The target is a phage baseplate plug family protein from Pseudacidovorax.

Target sequence: MIQTIPLLAIANQKLSVTLNGQDVDLAFRQLTTGLYADISLGGKAIAVGTACLDRVKLVRHKYLGLKGDLYFVDTQGKEDPQHTGLGARWTLVYDLEA

Starting nanobody, numbered sequentially: QVQLVESGGGLVQAGGSLRLSCAASERTFSIDVMGWFRQAPGKEREFVAAIILYIGITDYADSVKGRFTISRDNNKNTISLQMNSLKPEDTAVYYCAALTSRRSSGRVEGTWHWGQGTQVTVSS

Predicted starting complex, target first:
Amino acid sequence: MIQTIPLLAIANQKLSVTLNGQDVDLAFRQLTTGLYADISLGGKAIAVGTACLDRVKLVRHKYLGLKGDLYFVDTQGKEDPQHTGLGARWTLVYDLEA
Amino acid sequence: QVQLVESGGGLVQAGGSLRLSCAASERTFSIDVMGWFRQAPGKEREFVAAIILYIGITDYADSVKGRFTISRDNNKNTISLQMNSLKPEDTAVYYCAALTSRRSSGRVEGTWHWGQGTQVTVSS
């Protein structure tokens, strides 16, 4: 099962979403060196200051309790996400099989 | 409101093929994912296949991998399901589905929209 998570094209944002029955909080911050993510599951941090790279899993470790994972996809190439293209060029994907 | 219209169901012999199509009647909503679910009599509706419309990433149930192929028409909110090597256990009502997502005040809500279904019957 796959789905997308709509993001705004802004430098800093926070959102909550339910993914496969899991309550997930996401925060994204654009820095000069890249886009970074903080992820919480049920109020517990499971990724902090993680670099967002094209097609690279954000959580990566199943012992943190998240079923599936999240990753960005560049719809126009293989470049890492930037805030100006969030929600369009760079799509955030939840993939239960990841 | 998103309205989904399926077509292409019917009767086919085991080992045969069918192609289902689904068109969304409303494009002003942001449809992120489209896919197919099926329900056999007396069973729960089960996932078959899905595609993220604007990037083309696909997902399949294990029971149909290698036999079914989902595809999209980029400019029409239309998907197809090519079903090959059909088996009697593939007999079901096939529902087109679309996921729309809405973000409001820092919360994302996804809503699934369903078609009326099309019957697929695979005879032995």

All structures and binding effects described here were computed, and none were measured.

The first candidate swapped the binder's tyrosine 54 to lysine in CDR2 and glycine 106 to asparagine in CDR3. The starting design had no reliable docked position, so neither old residue had known contacts. With both swaps adopted, the target was predicted to be held far more tightly, and this became the reference, the best design so far. Lys54 hydrogen-bonded to the backbone of the target's Gly87, while Asn106 lay against its Lys14 and made backbone hydrogen bonds with its Ser16. Either swap, or both, may have anchored the binder.

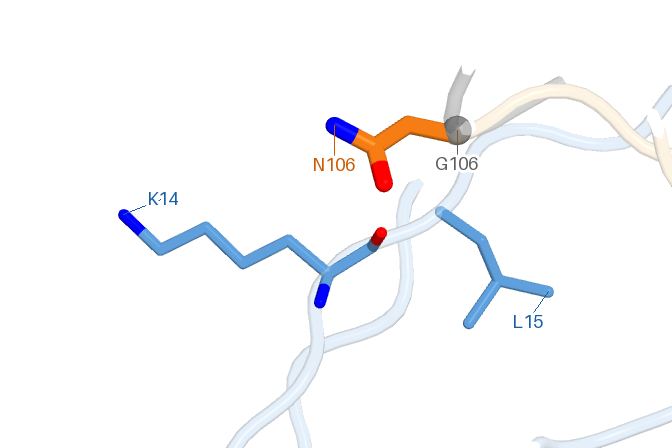
Glycine 106 to asparagine near the target's Lys14 and Leu15, with the old side chain gray, the new one orange and target residues blue. The close-ups each come from a single predicted structure, whose polar contacts are dashed; the text follows the consensus of the predictions, so the two can differ.

Next came valine 33 to leucine in CDR1 and isoleucine 57 to tryptophan in CDR2. Val33 had touched the target's Gln3, and Ile57 its Ile2 and Val73. With these swaps, the binder was expected to bind far less tightly, and the reference stayed. No convincing complex formed, possibly because one or both larger side chains crowded the interface.

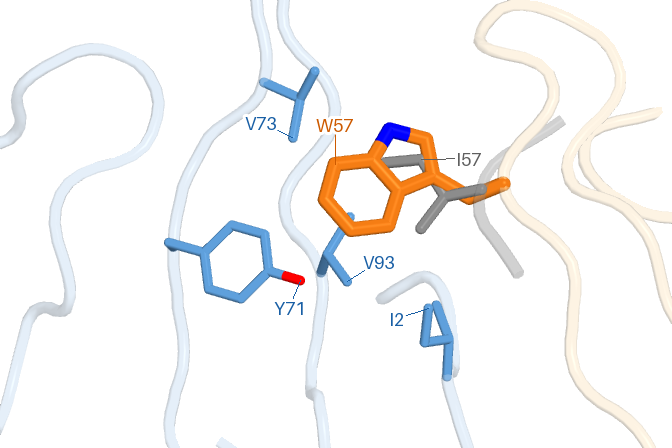
Isoleucine 57 to tryptophan, with the target's Ile2, Tyr71, Val73 and Val93.

Another candidate changed glycine 110 to tyrosine at a CDR3 position with no consistent target contact. Relative to the reference, this made the predicted interaction stronger, and it was kept. Tyr110 rested on the target's Gln3 and Val17 and hydrogen-bonded to its Thr4 backbone. Filling unused space apparently outweighed small contact losses at the binder's Phe37 and Asn106.

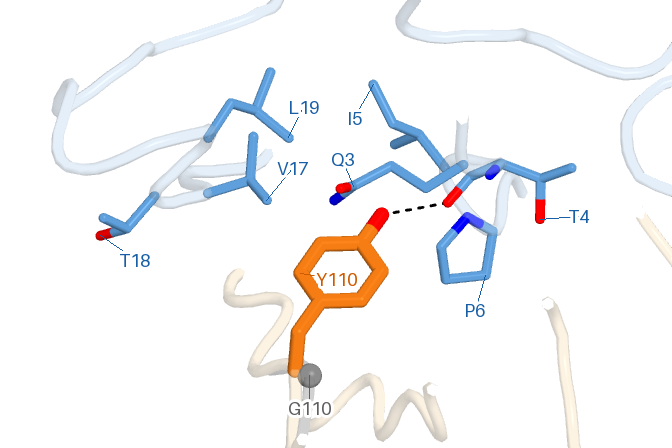
Glycine 110 to tyrosine, with target residues including Gln3, Thr4 and Val17.

Valine 33 to tyrosine replaced the side chain lying against the target's Gln3. With this swap adopted, the modelled hold on the target was weaker, so valine stayed. Tyr33 met the target's Met1 instead, the binder's Phe47 lost Met1, and its Ile52 lost the target's Thr4 and Val93. The ring probably displaced its neighbors.

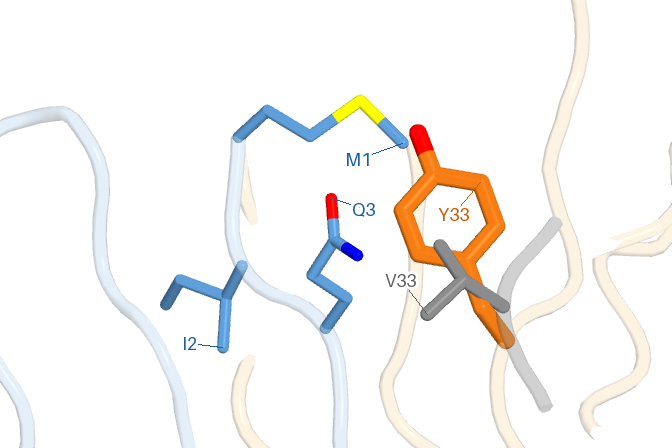
Valine 33 to tyrosine, with the target's Met1, Ile2 and Gln3.

Tyrosine 110 to valine altered the residue spanning the target's Gln3, Thr4 and Val17. With valine, the binder was expected to bind far less tightly, and tyrosine was retained. Val110 only grazed Gln3, and contacts gained elsewhere in CDR3 did not compensate. The site seemed to need tyrosine's reach, and perhaps its hydroxyl.

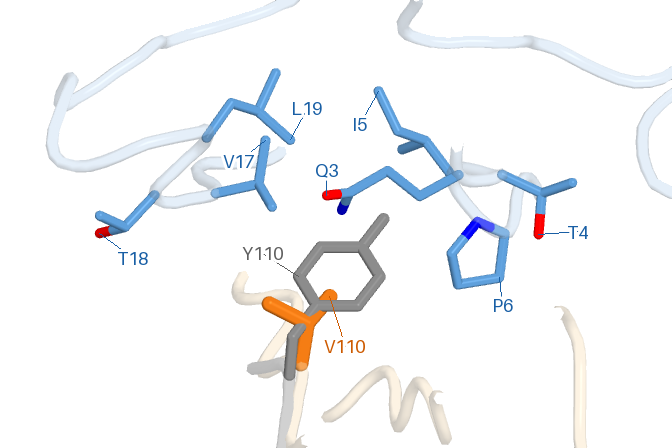
Tyrosine 110 to valine, with target residues including Gln3, Thr4 and Val17.

Arginine 107 to histidine was paired with valine 108 to threonine in CDR3. Arg107 had brushed the target's Ser16 and Thr18, while Val108 sat on its Pro6 and Val17 and bonded backbone to backbone with Ser16. Relative to the reference, the pair made the predicted interaction far weaker and was dropped. His107 hydrogen-bonded to Ser16, and Thr108 kept Pro6 and the backbone bond but lost Val17. A polar hydroxyl may have suited that greasy patch poorly, though losing arginine could also have mattered.

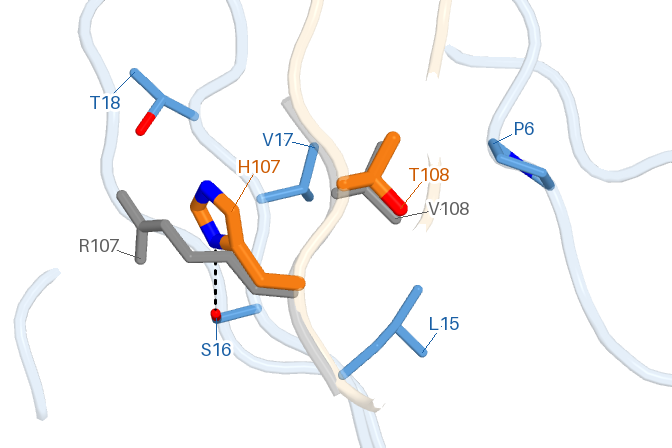
Valine 108 to threonine and arginine 107 to histidine, with target residues including Pro6, Ser16, Val17 and Thr18.

Isoleucine 57 to leucine reshaped the side chain touching the target's Ile2 and Val73. With leucine adopted, the target was predicted to be held more tightly, giving a new reference. Leu57 kept Ile2 and traded Val73 for Val93. Since the two side chains are the same size, the different branching probably fitted this hydrophobic surface better.

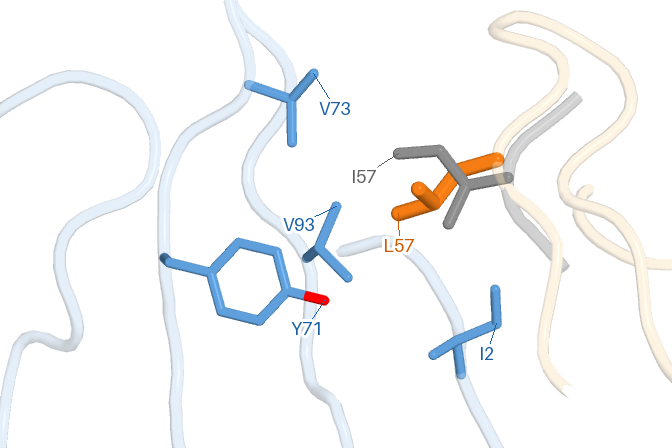
Isoleucine 57 to leucine, with the target's Ile2, Tyr71, Val73 and Val93.

Aspartate 32 to glutamate lengthened a CDR1 residue that lay against the target's Thr4 and hydrogen-bonded to both its side chain and backbone. With glutamate, the binder was expected to bind less tightly, so aspartate remained. Glu32 still met the Thr4 side chain but lost the backbone bond, and CDR2 contacts shifted. The extra carbon likely put the carboxylate out of position.

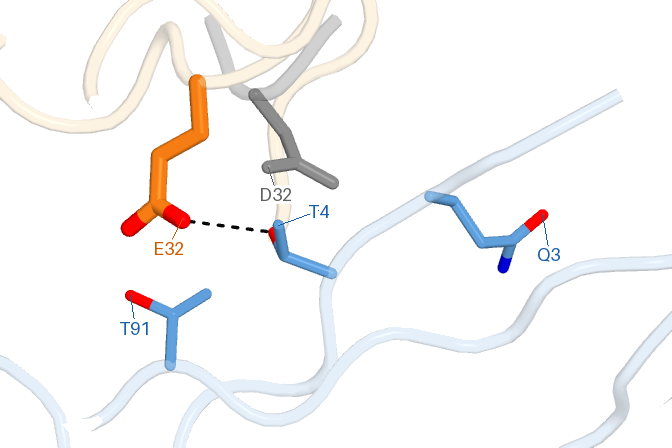
Aspartate 32 to glutamate, with the target's Gln3, Thr4 and Thr91.

Serine 101 to tyrosine came with valine 108 to isoleucine, both in CDR3. Ser101 had hardly reached the target's Pro6, while Val108 touched its Pro6, Val17 and Ser16 backbone. Relative to the reference, these swaps strengthened the predicted interaction, and both were carried forward. Tyr101 settled against Pro6, and Ile108 covered Pro6 and Leu15 while keeping the backbone bond. Better burial of the proline may have offset contacts lost by the binder's Arg103 and Asn106, but neither swap was tested alone.

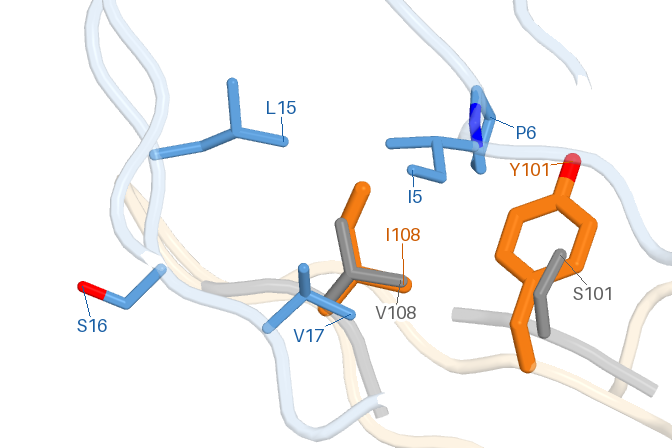
Valine 108 to isoleucine and serine 101 to tyrosine, with target residues including Pro6, Leu15 and Ser16.

The following candidate combined aspartate 32 to serine with isoleucine 52 to tyrosine. Asp32 had bonded to the target's Thr4, and Ile52, in CDR2, had nestled among its Ile2, Gln3, Thr4 and Val93. With both adopted, the modelled hold was far weaker, and the reference stood. The binder no longer docked reliably. Serine may have been too short to replace aspartate's bonds, tyrosine too bulky, or both.

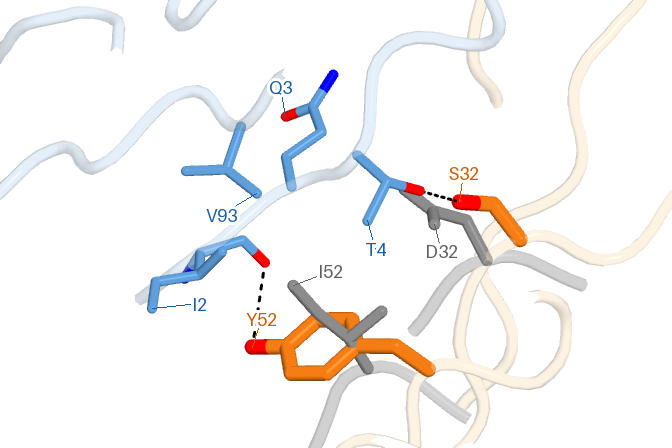
Isoleucine 52 to tyrosine and aspartate 32 to serine, with the target's Ile2, Gln3, Thr4 and Val93.

Alanine 50 to serine accompanied isoleucine 52 to valine in CDR2. Ala50 had skimmed the target's Met1, and Ile52 had touched its Ile2 through Thr4 and Val93. With this pair, the binder was expected to bind about as tightly, leaving the reference unchanged. Ser50 just brushed Met1 and Ile2, and Val52 kept Ile2 and Thr4. A slightly smaller hydrophobic residue seemed tolerable at 52, at least alongside serine.

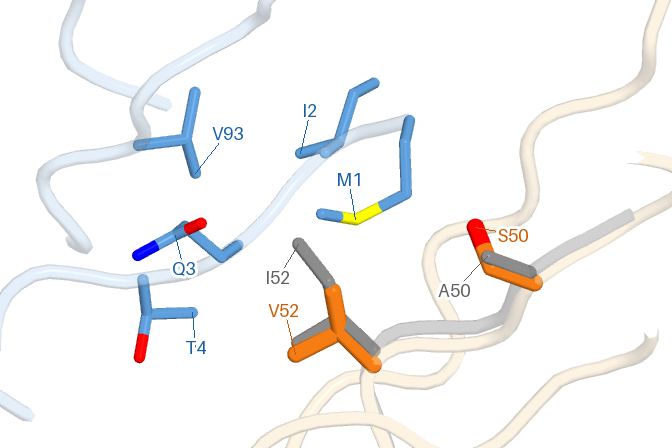
Isoleucine 52 to valine and alanine 50 to serine, with target residues including Met1, Ile2, Thr4 and Val93.

Alanine 50 to glycine removed the methyl group that grazed the target's Met1. Relative to the reference, the predicted interaction was neither stronger nor weaker, and alanine stayed. Gly50 made no lasting contact, while the binder's Phe37 picked up Met1. The methyl probably contributed little.

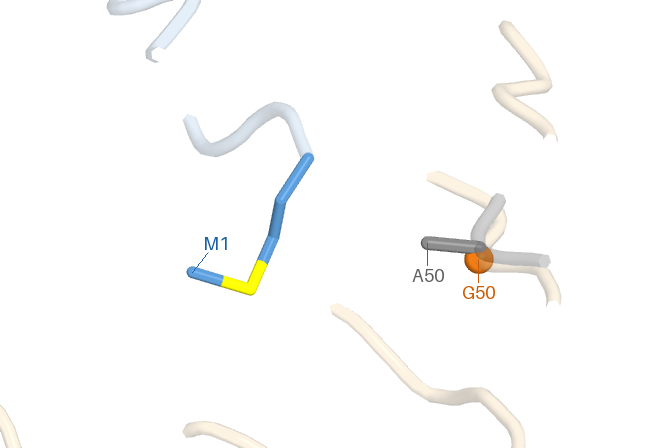
Alanine 50 to glycine, with the target's Met1.

Valine 33 to phenylalanine was tried with arginine 103 to phenylalanine in CDR3. Val33 had touched the target's Gln3, while Arg103 hydrogen-bonded to its Pro6 backbone and leaned on its Leu8. With these adopted, the target was predicted to be held far more weakly, so both were discarded. Phe33 moved to Met1, as tyrosine had, and Phe103 met the target's Leu15 without the hydrogen bond. Crowding at 33 and the missing bond were both plausible causes.

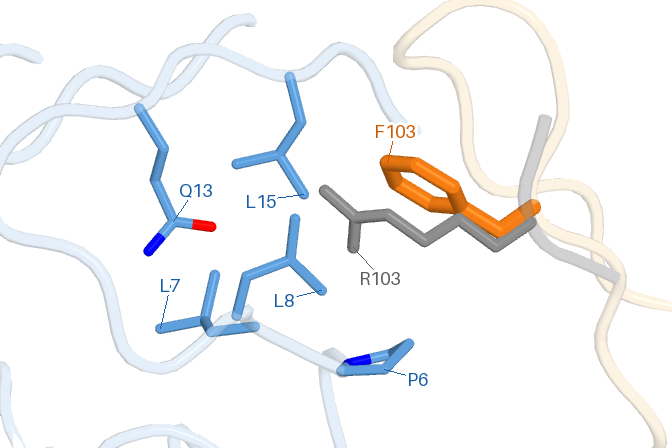
Arginine 103 to phenylalanine, with target residues including Pro6, Leu8 and Leu15.

Leucine 99 to glutamine and tyrosine 101 to leucine changed CDR3 residues resting on the target's Gln3 and Pro6, respectively. With them, the binder was expected to bind less tightly, and the reference was retained. Both kept their partners, and Gln99 even added a hydrogen bond to Gln3, so the contacts did not explain the decline.

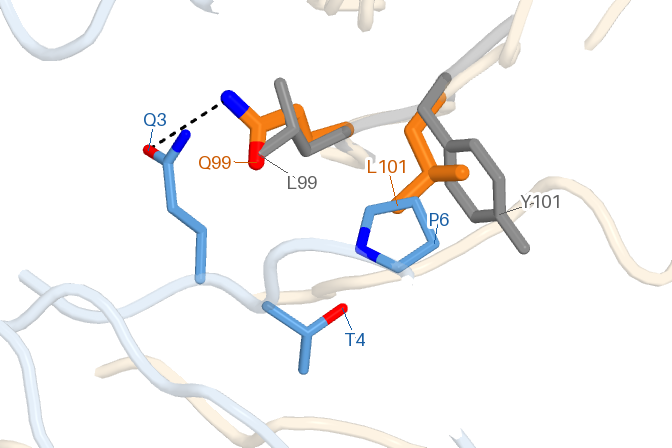
Tyrosine 101 to leucine and leucine 99 to glutamine, with the target's Gln3, Thr4 and Pro6.

Aspartate 59 to phenylalanine replaced a CDR2 residue that touched the target's Met1 and Ile2, hydrogen-bonded to the Met1 backbone and sat near the target's like-charged Asp95. Relative to the reference, this made the predicted interaction far weaker, and aspartate was kept. Phe59 touched only Ile2, and the binder's Val33, Phe47 and Ile52 each lost contact with Met1 or Gln3. Anchoring the start of the target chain apparently mattered more than relieving charge repulsion.

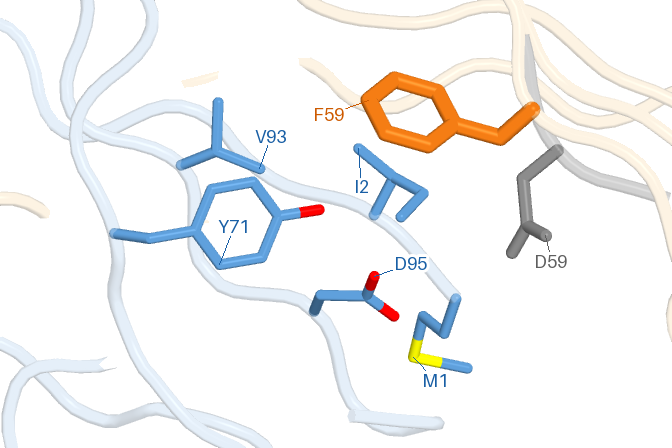
Aspartate 59 to phenylalanine, with target residues including Met1, Ile2 and Asp95.

Tyrosine 101 to phenylalanine was combined with isoleucine 108 to phenylalanine. Both old residues had touched the target's Pro6, with Ile108 also meeting its Leu15 and Ser16 backbone. With both adopted, the modelled hold was weaker, and the reference stayed. Pro6 and the backbone bond were preserved, while Phe108 exchanged Leu15 for the target's Ile5 and Val17. These contacts offered no clear reason for the result.

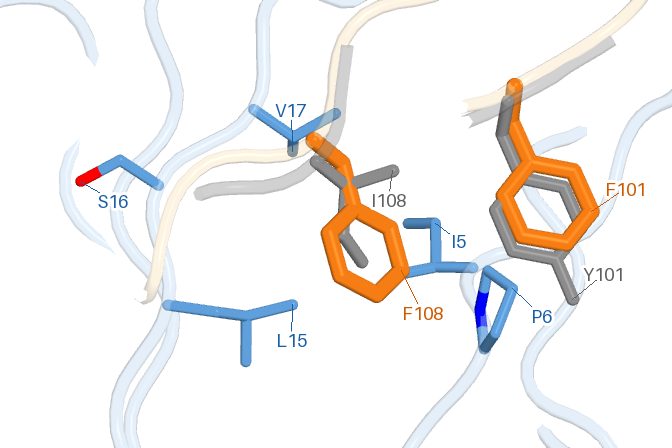
Isoleucine 108 to phenylalanine and tyrosine 101 to phenylalanine, with target residues including Ile5, Pro6, Leu15 and Val17.

Valine 33 to threonine and leucine 99 to phenylalanine altered residues that both lay against the target's Gln3. With these swaps, the binder was expected to bind far less tightly, and neither was kept. Thr33 left Gln3 to hydrogen-bond to the target's Ile2 backbone, while Phe99 stayed on Gln3. Added polarity at 33 or bulk at 99 may have spoiled the fit.

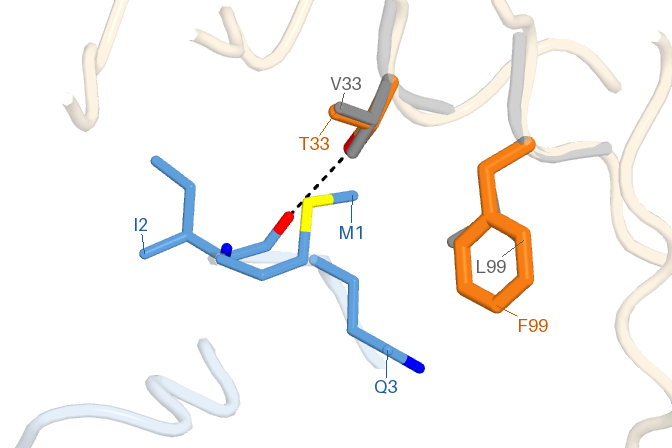
Valine 33 to threonine and leucine 99 to phenylalanine, with the target's Met1, Ile2 and Gln3.

The best design overall carried Lys54, Leu57, Tyr101, Asn106, Ile108 and Tyr110. It had a confidently modelled interface and was predicted to bind far more tightly than the starting nanobody.

Final sequence: QVQLVESGGGLVQAGGSLRLSCAASERTFSIDVMGWFRQAPGKEREFVAAIILKIGLTDYADSVKGRFTISRDNNKNTISLQMNSLKPEDTAVYYCAALTYRRSSNRIEYTWHWGQGTQVTVSS

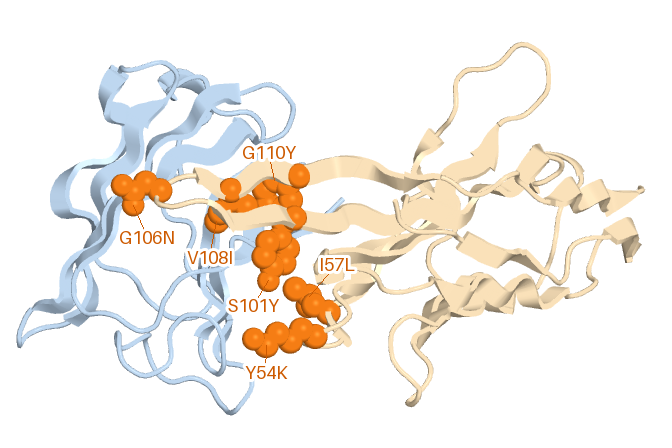
The whole final complex, with the target pale blue, the binder pale orange and side chains that differ from the start as orange spheres.

The predictions favored a binder that gripped the target's first few residues and its strand around Ser16. Much of that grip involved target backbone: the binder's Asp59 bonded to Met1, Asp32 and Tyr110 to Thr4, Arg103 to Pro6, Lys54 to Gly87, and the backbones of Asn106 and Ile108 to Ser16. Single swaps supported aspartate at 32 and 59, tyrosine at 110, leucine at 57 and compact valine at 33. Paired swaps pointed, less firmly, to isoleucine or valine at 52, leucine at 99, and tyrosine at 101 with isoleucine at 108 around the target's Pro6. Position 50 accepted each small residue tried.

The predictions disfavored a ring at 33 or 59, a longer acid at 32 and a short side chain at 110. Large aromatics at 52 or 57 and threonine at 108 were also suspect, though tried only in pairs. Overall, they favored closely fitting side chains that preserved the backbone hydrogen bonds.